# Fitting a helical minibinder to an OsmC family protein

An arginine flanked by two histidines, near the end of a helix, was the most distinctive residue of the binding site on an OsmC family protein from an unclassified Streptomyces. A second helical stretch completed the site, and the binder was an 87-residue miniprotein. Every structure and binding outcome described here was computed, and none was measured.

Target sequence: MPHTAAFANPGSKQEGTVDIAYVPGELHRISAGGHRRLTDRQSSAGGGGPAPTTAELFVTSPAACMAYYAGRYLHRHGKTRDGLRVQSTFAMAADRPARVARVTVRLAVPADLTERQREVLLSVVRHCTVHNSLLHPPEIEVELG

Starting binder sequence: GERRERRLEEFREEFLEALDLALDRIKNEEDADKKLDLVFDLIDDAEEAAEEVVEAIGGESGEFRKKIFDEIDERYLKVKKKIKAAQ

The two are predicted to dock like this:
Amino acid sequence: MPHTAAFANPGSKQEGTVDIAYVPGELHRISAGGHRRLTDRQSSAGGGGPAPTTAELFVTSPAACMAYYAGRYLHRHGKTRDGLRVQSTFAMAADRPARVARVTVRLAVPADLTERQREVLLSVVRHCTVHNSLLHPPEIEVELG
Amino acid sequence: GERRERRLEEFREEFLEALDLALDRIKNEEDADKKLDLVFDLIDDAEEAAEEVVEAIGGESGEFRKKIFDEIDERYLKVKKKIKAAQ
Repeated sequence: MPHTAAFANPGSKQEGTVDIAYVPGELHRISAGGHRRLTDRQSSAGGGGPAPTTAELFVTSPAACMAYYAGRYLHRHGKTRDGLRVQSTFAMAADRPARVARVTVRLAVPADLTERQREVLLSVVRHCTVHNSLLHPPEIEVELG
Repeated sequence: GERRERRLEEFREEFLEALDLALDRIKNEEDADKKLDLVFDLIDDAEEAAEEVVEAIGGESGEFRKKIFDEIDERYLKVKKKIKAAQ
């Protein structure tokens, strides 16, 4: 018999560190979870360099999160993840302060889903952790060392 | 065999009964937005627990996997709809 405690959110590591270091050429190296990536500056005149801009990374995070939740849903329901694709488009604000003003996310789910499954899938991706973090923004503290 | 199939069916019924009880406790929360968050978190936990069981039994039973996750979905949508209708 499953115990009601089995539905409790398991308490594992709830913290993480992301390290960013300058690399010559207006690039920065990201080290997170043992992985390394580069970012490029956000430049209206120079966009499209060797790495994504910080605005692109900002938009990438919820898209990747939604892709993960959608894929997990499909897997759990015995559905193929082949052709699963998430496309995000975004627009910068025309007013101040400079920010990403709009993000549109389109999911392509070729798997054969019932109407109920499509409804749940949409709800699941709208509750992914990054999406939640945008709706309930974290406290941000900046210190100089 | 048939003994294993019966045990899986009994587990599924007990699992869903436990989920129903947990979902029932959430209805005592008065804040509708908080209810929706709690329901989703509980459903997510239930899906994780169900997936762990499916992996542990190593079963190729598409029926068991299909039933349990469909039944969790059904409960989620029923409770979500009920909460939204009360807003």

Each candidate was made from, and compared with, the parent sequence, meaning the best design up to that point.

## 1. A18V/F40V/D45E/A46E

In the starting binder, Ala18, Asp45 and Ala46 lay against target Phe7, while Phe40 rested on target Val124 and His127. The four swaps were predicted to weaken binding greatly. No reliable bound arrangement emerged, so no single swap could be blamed, although three larger side chains may have crowded target Phe7.

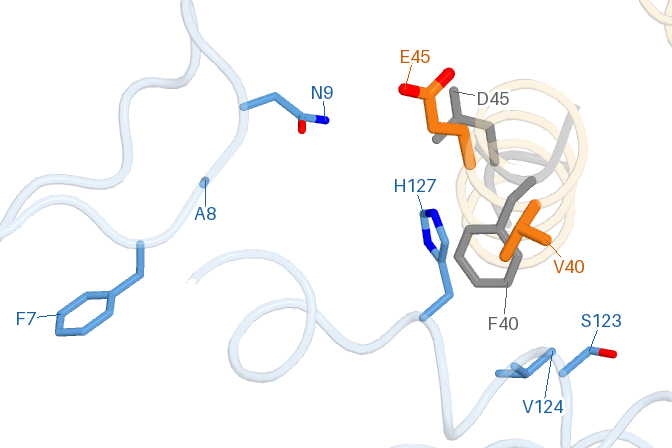
D45E and F40V near target Phe7, Val124 and His127, with old side chains in gray, new ones in orange and target residues in blue. Dashes in these pictures mark polar contacts in a single prediction; the description keeps to bonds found in a majority of the models.

## 2. E51Y

Binder Glu51, on helix 2, leaned on target Arg76 and formed a salt bridge with it. The calculation favored tyrosine here, and the candidate became the parent sequence.

Tyr51 lay against target His75 and Arg76 and hydrogen-bonded to the histidine. Binder Asp44 picked up a salt bridge to Arg76, and binder Asp70 exchanged two hydrogen bonds for a salt bridge to target Arg116. The ring probably helped by covering more surface while other acids balanced the arginine's charge.

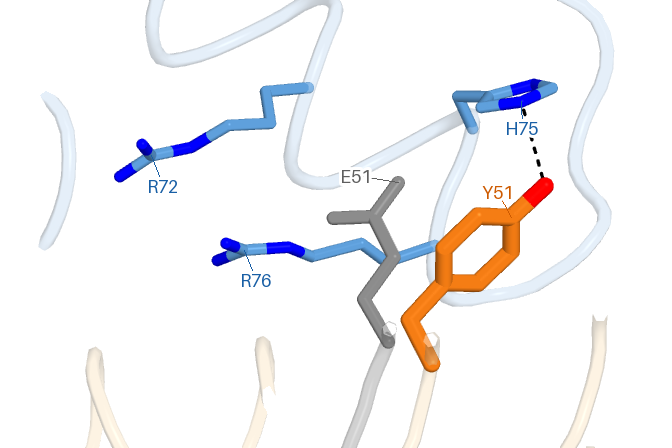
E51Y beside target Arg72, His75 and Arg76.

## 3. D45Q/Y76F

Binder Asp45 touched target Phe7 and Asn9 and hydrogen-bonded to the backbone of target Ala8. Binder Tyr76 sat on target Val120 and Ser123, hydrogen-bonding to the serine. Together the swaps were predicted to strengthen binding, and both were carried forward.

Gln45 kept the backbone bond, and Phe76 kept the packing without the hydroxyl. Binder Asp37 also gained a hydrogen bond to target His127. A nonpolar ring may have suited the surface around target Val120, but neither swap was tested alone.

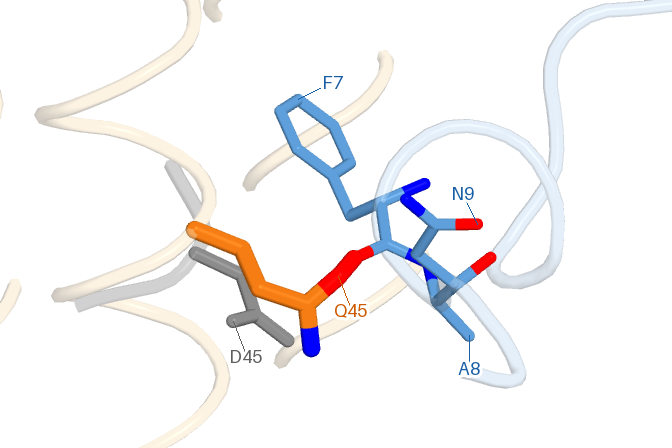
D45Q beside target Phe7, Ala8 and Asn9.

## 4. A18G/D44R

Binder Ala18 contacted target Phe7, and binder Asp44 formed salt bridges with target Arg72 and Arg76. This pair was predicted to diminish binding and was dropped. Gly18 only grazed target Thr4 and Phe7, as Arg44 did target Pro10 and Arg72. Placing a positive charge beside two arginines was a likely cost, though glycine may also have loosened helix 1.

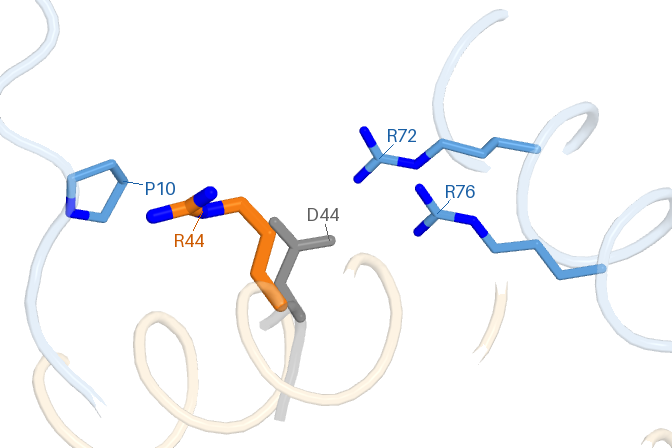
D44R among target Pro10, Arg72 and Arg76.

## 5. R65Q

Binder Arg65, on helix 3, hydrogen-bonded to the backbone of target His75 and Arg76 and touched target Gly78. Predicted binding was essentially unchanged, and the parent sequence stood. Gln65 kept the bond to the Arg76 backbone and lay against target His77, suggesting that the position did not require a charge.

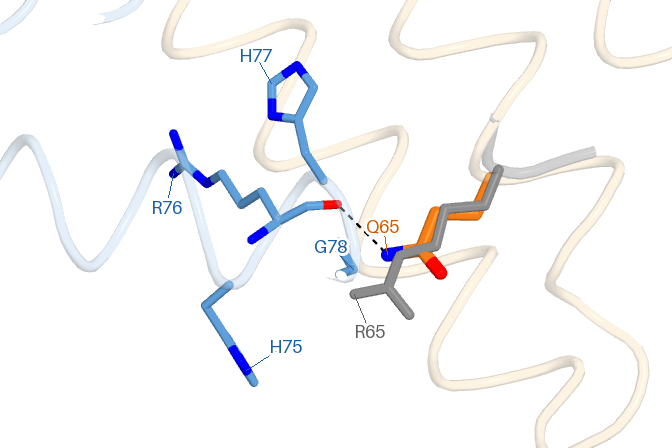
R65Q beside target His75, Arg76, His77 and Gly78.

## 6. K81R

Binder Lys81, late in helix 3, had no consistent contact with the target. The calculation rated arginine about the same, so the swap was not kept. Arg81 did form a salt bridge with target Glu119, but ion pairs at the edge of an interface compete with water, which may explain the lack of benefit.

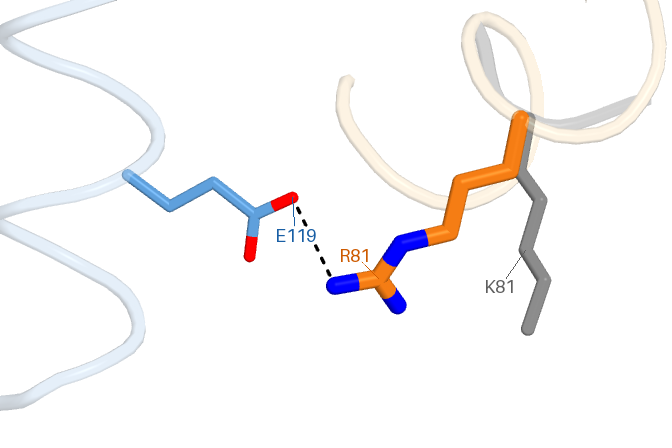
K81R beside target Glu119.

## 7. E47Y

Binder Glu47, on helix 2, lay against target Arg76 and paired with its charge. Tyrosine here was strongly disfavored by the calculation, and the binder could not be placed with confidence. The same exchange had been favored one turn away at position 51, so position 47 perhaps had less room for a ring or more need of an acid.

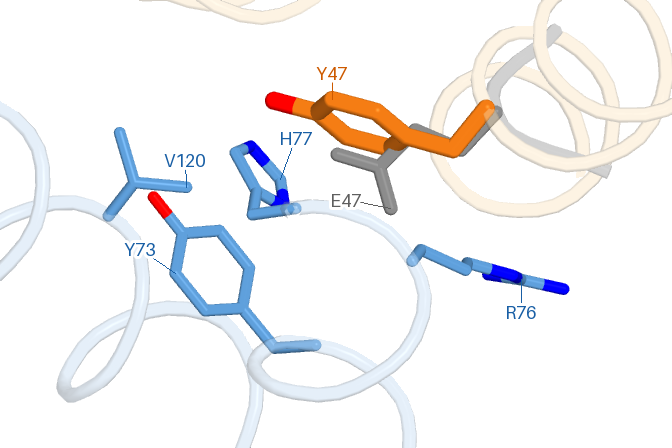
E47Y laid onto the parent's pose, near target Tyr73, Arg76 and His77.

## 8. E47G/E52D/R65Q/F69M

Binder Glu47, Arg65 and Phe69 all engaged target Arg76, with Phe69 also touching target His77. Binder Glu52 made no lasting contact. The combination was predicted to weaken binding and was set aside.

Gly47 and Gln65 scarcely reached Arg76, Met69 kept both of the ring's partners, and Asp52 stayed uninvolved. Since R65Q alone had been neutral, the loss of the Glu47 side chain was a plausible, unproven cause.

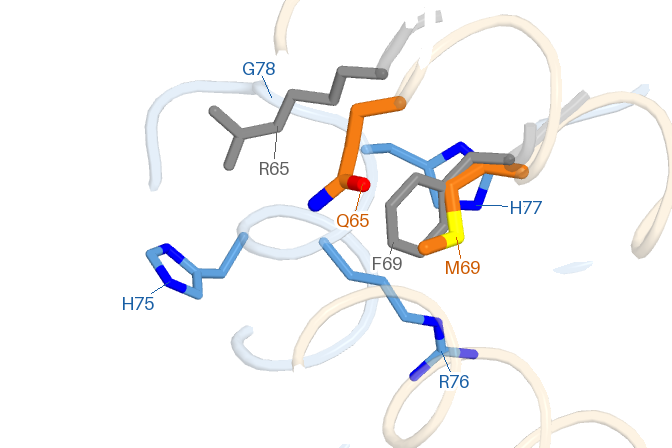
R65Q and F69M beside target His75, Arg76, His77 and Gly78.

## 9. F40H/I43L/E48Q/F69M

Binder Phe40 rested on target Ser123 and His127, while binder Ile43 had no regular partner. Binder Glu48 formed a salt bridge with target Arg76, and binder Phe69 touched that arginine and target His77. These swaps were predicted to boost binding, and all four entered the parent sequence.

His40 stayed against His127 and added hydrogen bonds to the side chain and backbone of Ser123. Leu43 brushed target Val120 and Val124, Gln48 lay along Arg76 and hydrogen-bonded to it, and Met69 retained the earlier packing. Binder Glu47 shifted from Arg76 to target Tyr73 and His77, hydrogen-bonding to the latter. The added hydrogen bonds may explain the gain, but the credit belonged to the set.

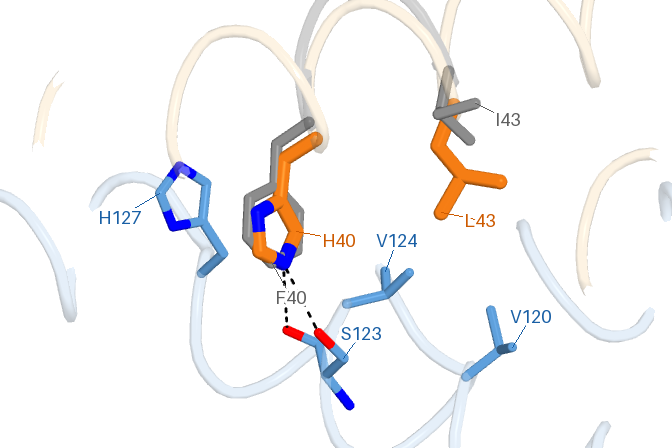
F40H and I43L near target Val120, Ser123, Val124 and His127.

## 10. D44Y/M69A/E74R/K81R

Binder Asp44 paired with target Arg72 and Arg76, and binder Glu74 with target Arg116. Binder Met69 touched target Arg76 and His77, while binder Lys81 just reached target Glu119. The calculation disfavored this candidate.

Tyr44 and Arg74 still touched their arginines but made no salt bridges, and Ala69 reached only His77. The bridge from Arg81 to Glu119 apparently could not offset these losses.

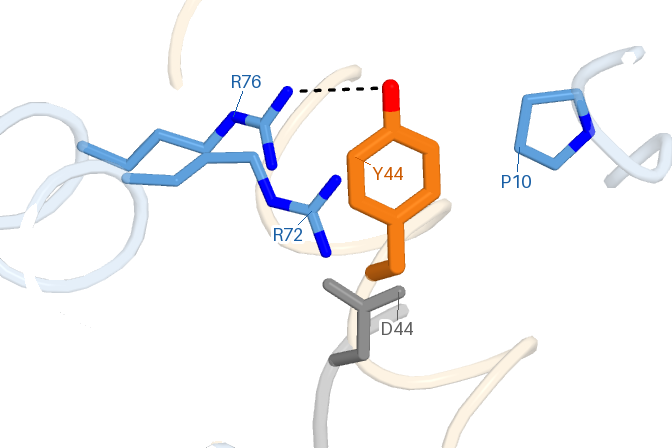
D44Y among target Pro10, Arg72 and Arg76.

## 11. D37Y/E47M/L77I/K80D

Binder Asp37, Glu47 and Lys80 hydrogen-bonded to target His127, His77 and Ser123, respectively. Binder Leu77 lay across target Arg116, Glu119 and Val120. Binding was predicted to diminish, leaving the parent sequence in place.

Tyr37 had no stable contact, Met47 touched target Tyr73 and Arg76 without the His77 bond, and Ile77 no longer reached Arg116. Asp80 still bonded to Ser123. The loss of polar contacts, including the bridge from binder Asp70 to Arg116, probably contributed.

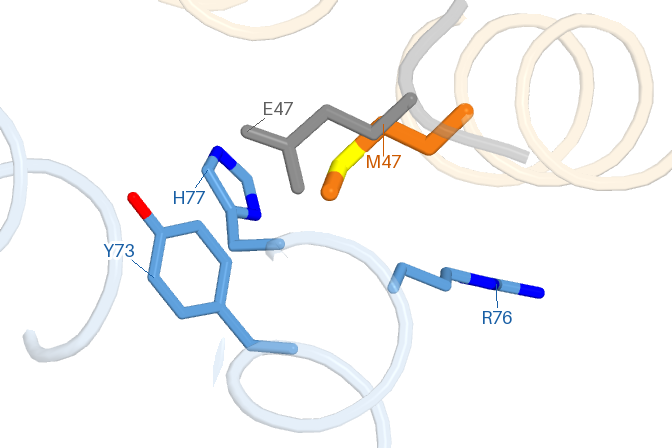
E47M beside target Tyr73, Arg76 and His77.

## 12. D73W

Binder Asp73, on helix 3, hydrogen-bonded to target Tyr73 and His77 and touched target Arg116 and Val120, linking both halves of the site. This single swap was predicted to weaken binding severely. No dependable complex was obtained, most likely because a bulky indole could neither fit the space nor replace the carboxylate's hydrogen bonds.

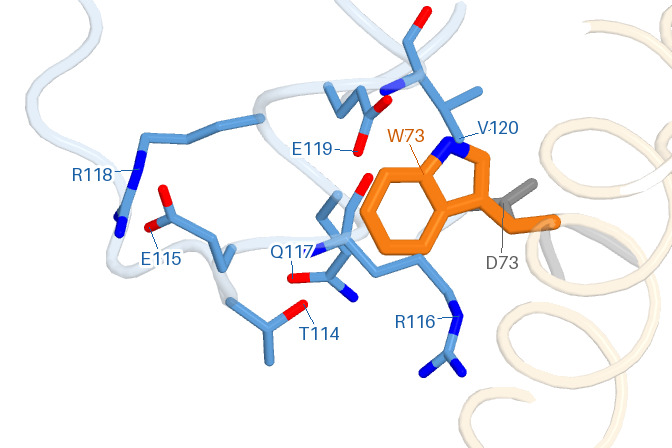
D73W laid onto the parent's pose, near target Arg116, Gln117 and Val120.

## 13. L43Y/R65K/D70S/E74K

Binder Leu43 lightly touched target Val120 and Val124, and binder Arg65 lay on target His77 and Gly78. Binder Asp70 and Glu74 both formed salt bridges with target Arg116. The candidate was heavily disfavored by the calculation and had no trustworthy docking. Removing both acids from that arginine was a likely cause, although Tyr43 may also have crowded the interface.

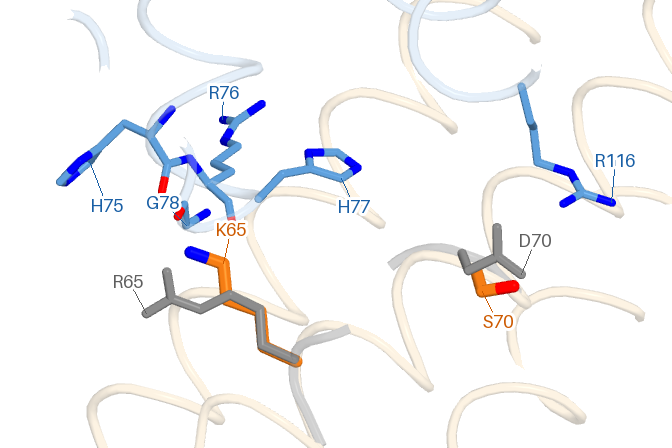
R65K and D70S laid onto the parent's pose, near target His77, Gly78 and Arg116.

## 14. D70K

Binder Asp70 sat against target Arg116 in an ion pair. Reversing its charge was predicted to diminish binding sharply. The binder's placement became uncertain, consistent with lysine repelling the arginine that aspartate had attracted.

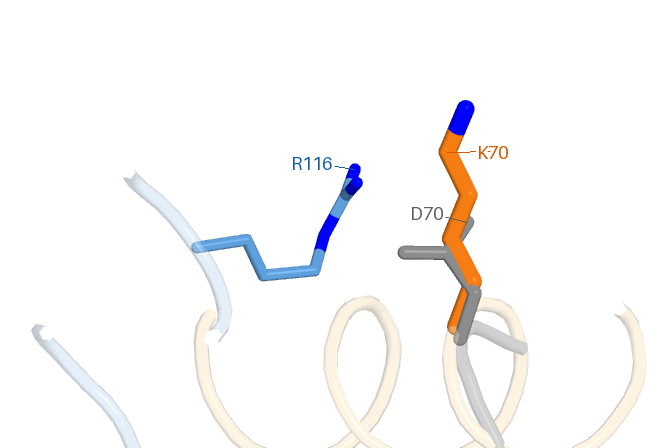
D70K laid onto the parent's pose, beside target Arg116.

## 15. D37T/H40L/Q48E/M69L

Binder Asp37, His40 and Gln48 hydrogen-bonded to target His127, Ser123 and Arg76, respectively, and binder Met69 touched target Arg76 and His77. The swaps were predicted to weaken binding, and none was retained.

Thr37 and Leu40 offered packing without hydrogen bonds, and Leu69 touched only His77. Glu48 restored a salt bridge to Arg76, but binder Glu47 lost its bond to His77 and binder Glu74 its bridge to target Arg116. The scattered losses seemed to outweigh the gains.

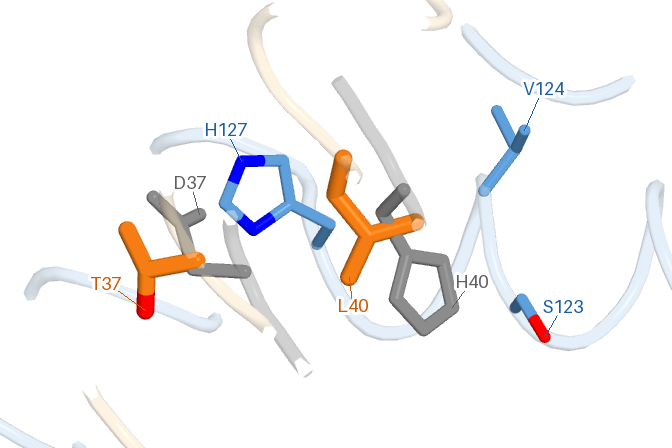
H40L and D37T near target Ser123, Val124 and His127.

## 16. L36G/H40T/R65S/F76Q

Binder Leu36 grazed target His127, while binder His40 and Phe76 together covered target Val120, Ser123 and His127. Binder Arg65 rested on target His77 and Gly78. The calculation disfavored these swaps by a wide margin. With no credible bound model, contacts could not explain the result, though thinner packing and a glycine within helix 2 were both possible causes.

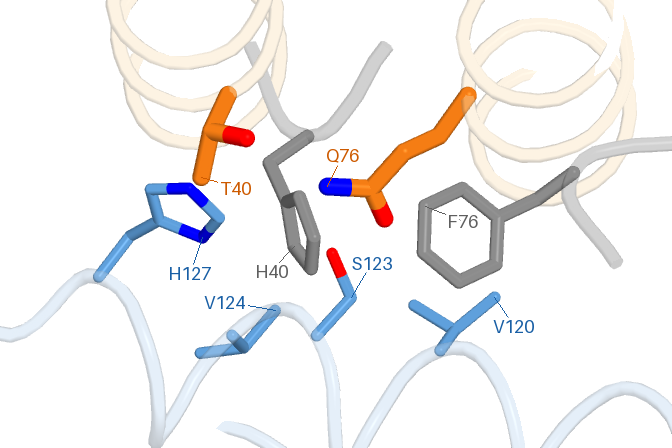
H40T and F76Q laid onto the parent's pose, near target Val120, Ser123 and His127.

## 17. Y51D/R65K/M69I/E74K

Binder Tyr51, Arg65 and Met69 lined the target from His75 to Gly78, and binder Glu74 paired with target Arg116. This candidate was predicted to diminish binding and was not adopted.

Asp51 lost steady contact, and Ile69 touched only target His77, although Lys65 bonded to the backbone of target Arg76. Lys74 brought a positive charge close to Arg116. That repulsion and the missing ring were the likeliest costs.

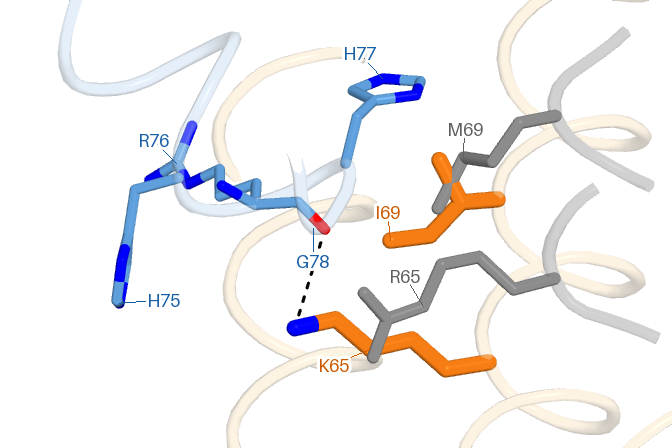
R65K and M69I beside target His75, Arg76, His77 and Gly78.

## The resulting design

Candidate 9 was the best overall, carrying F40H/I43L/D45Q/E48Q/E51Y/F69M/Y76F. It was predicted to bind far more strongly than the starting design, through a confidently modelled interface on helices 2 and 3.

Final binder sequence: GERRERRLEEFREEFLEALDLALDRIKNEEDADKKLDLVHDLLDQAEQAAYEVVEAIGGESGEFRKKIMDEIDERFLKVKKKIKAAQ

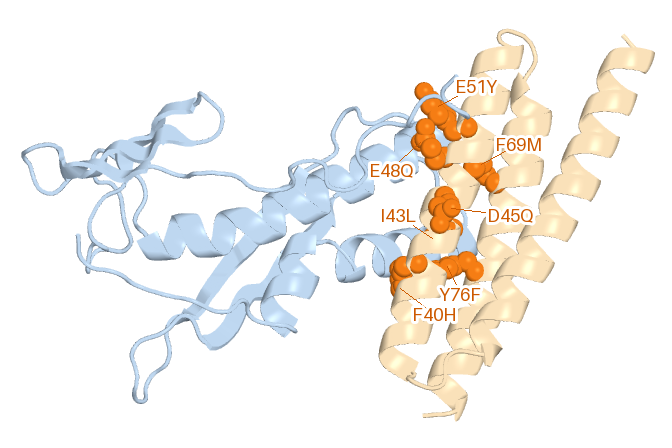
The final complex, with the target in pale blue, the binder in pale orange and side chains that differ from the start as orange spheres.

## What the target wanted from a binder

The predictions favored acids facing the target's arginines: binder Asp44 at Arg72 and Arg76, and binder Asp70 and Glu74 at Arg116. They also favored binder Glu47 and a compact Asp73 against target Tyr73 and His77. More acid was not always preferred, since the best design met target Arg76 with a neutral Gln48, a flexible Met69 and an aromatic Tyr51, the only gain isolated by a single swap.

Along the target's other helix, the favored pattern was nonpolar Phe76 and Leu77 over target Val120, with binder Asp37, His40 and Lys80 supplying hydrogen bonds to target Ser123 or His127. That evidence came from grouped swaps. Binder positions 65 and 81 tolerated glutamine and arginine, respectively. The calculations argued against positive charges facing the target's arginines, bulky rings at binder positions 47 and 73 and, less certainly, glycine within the binder's helices.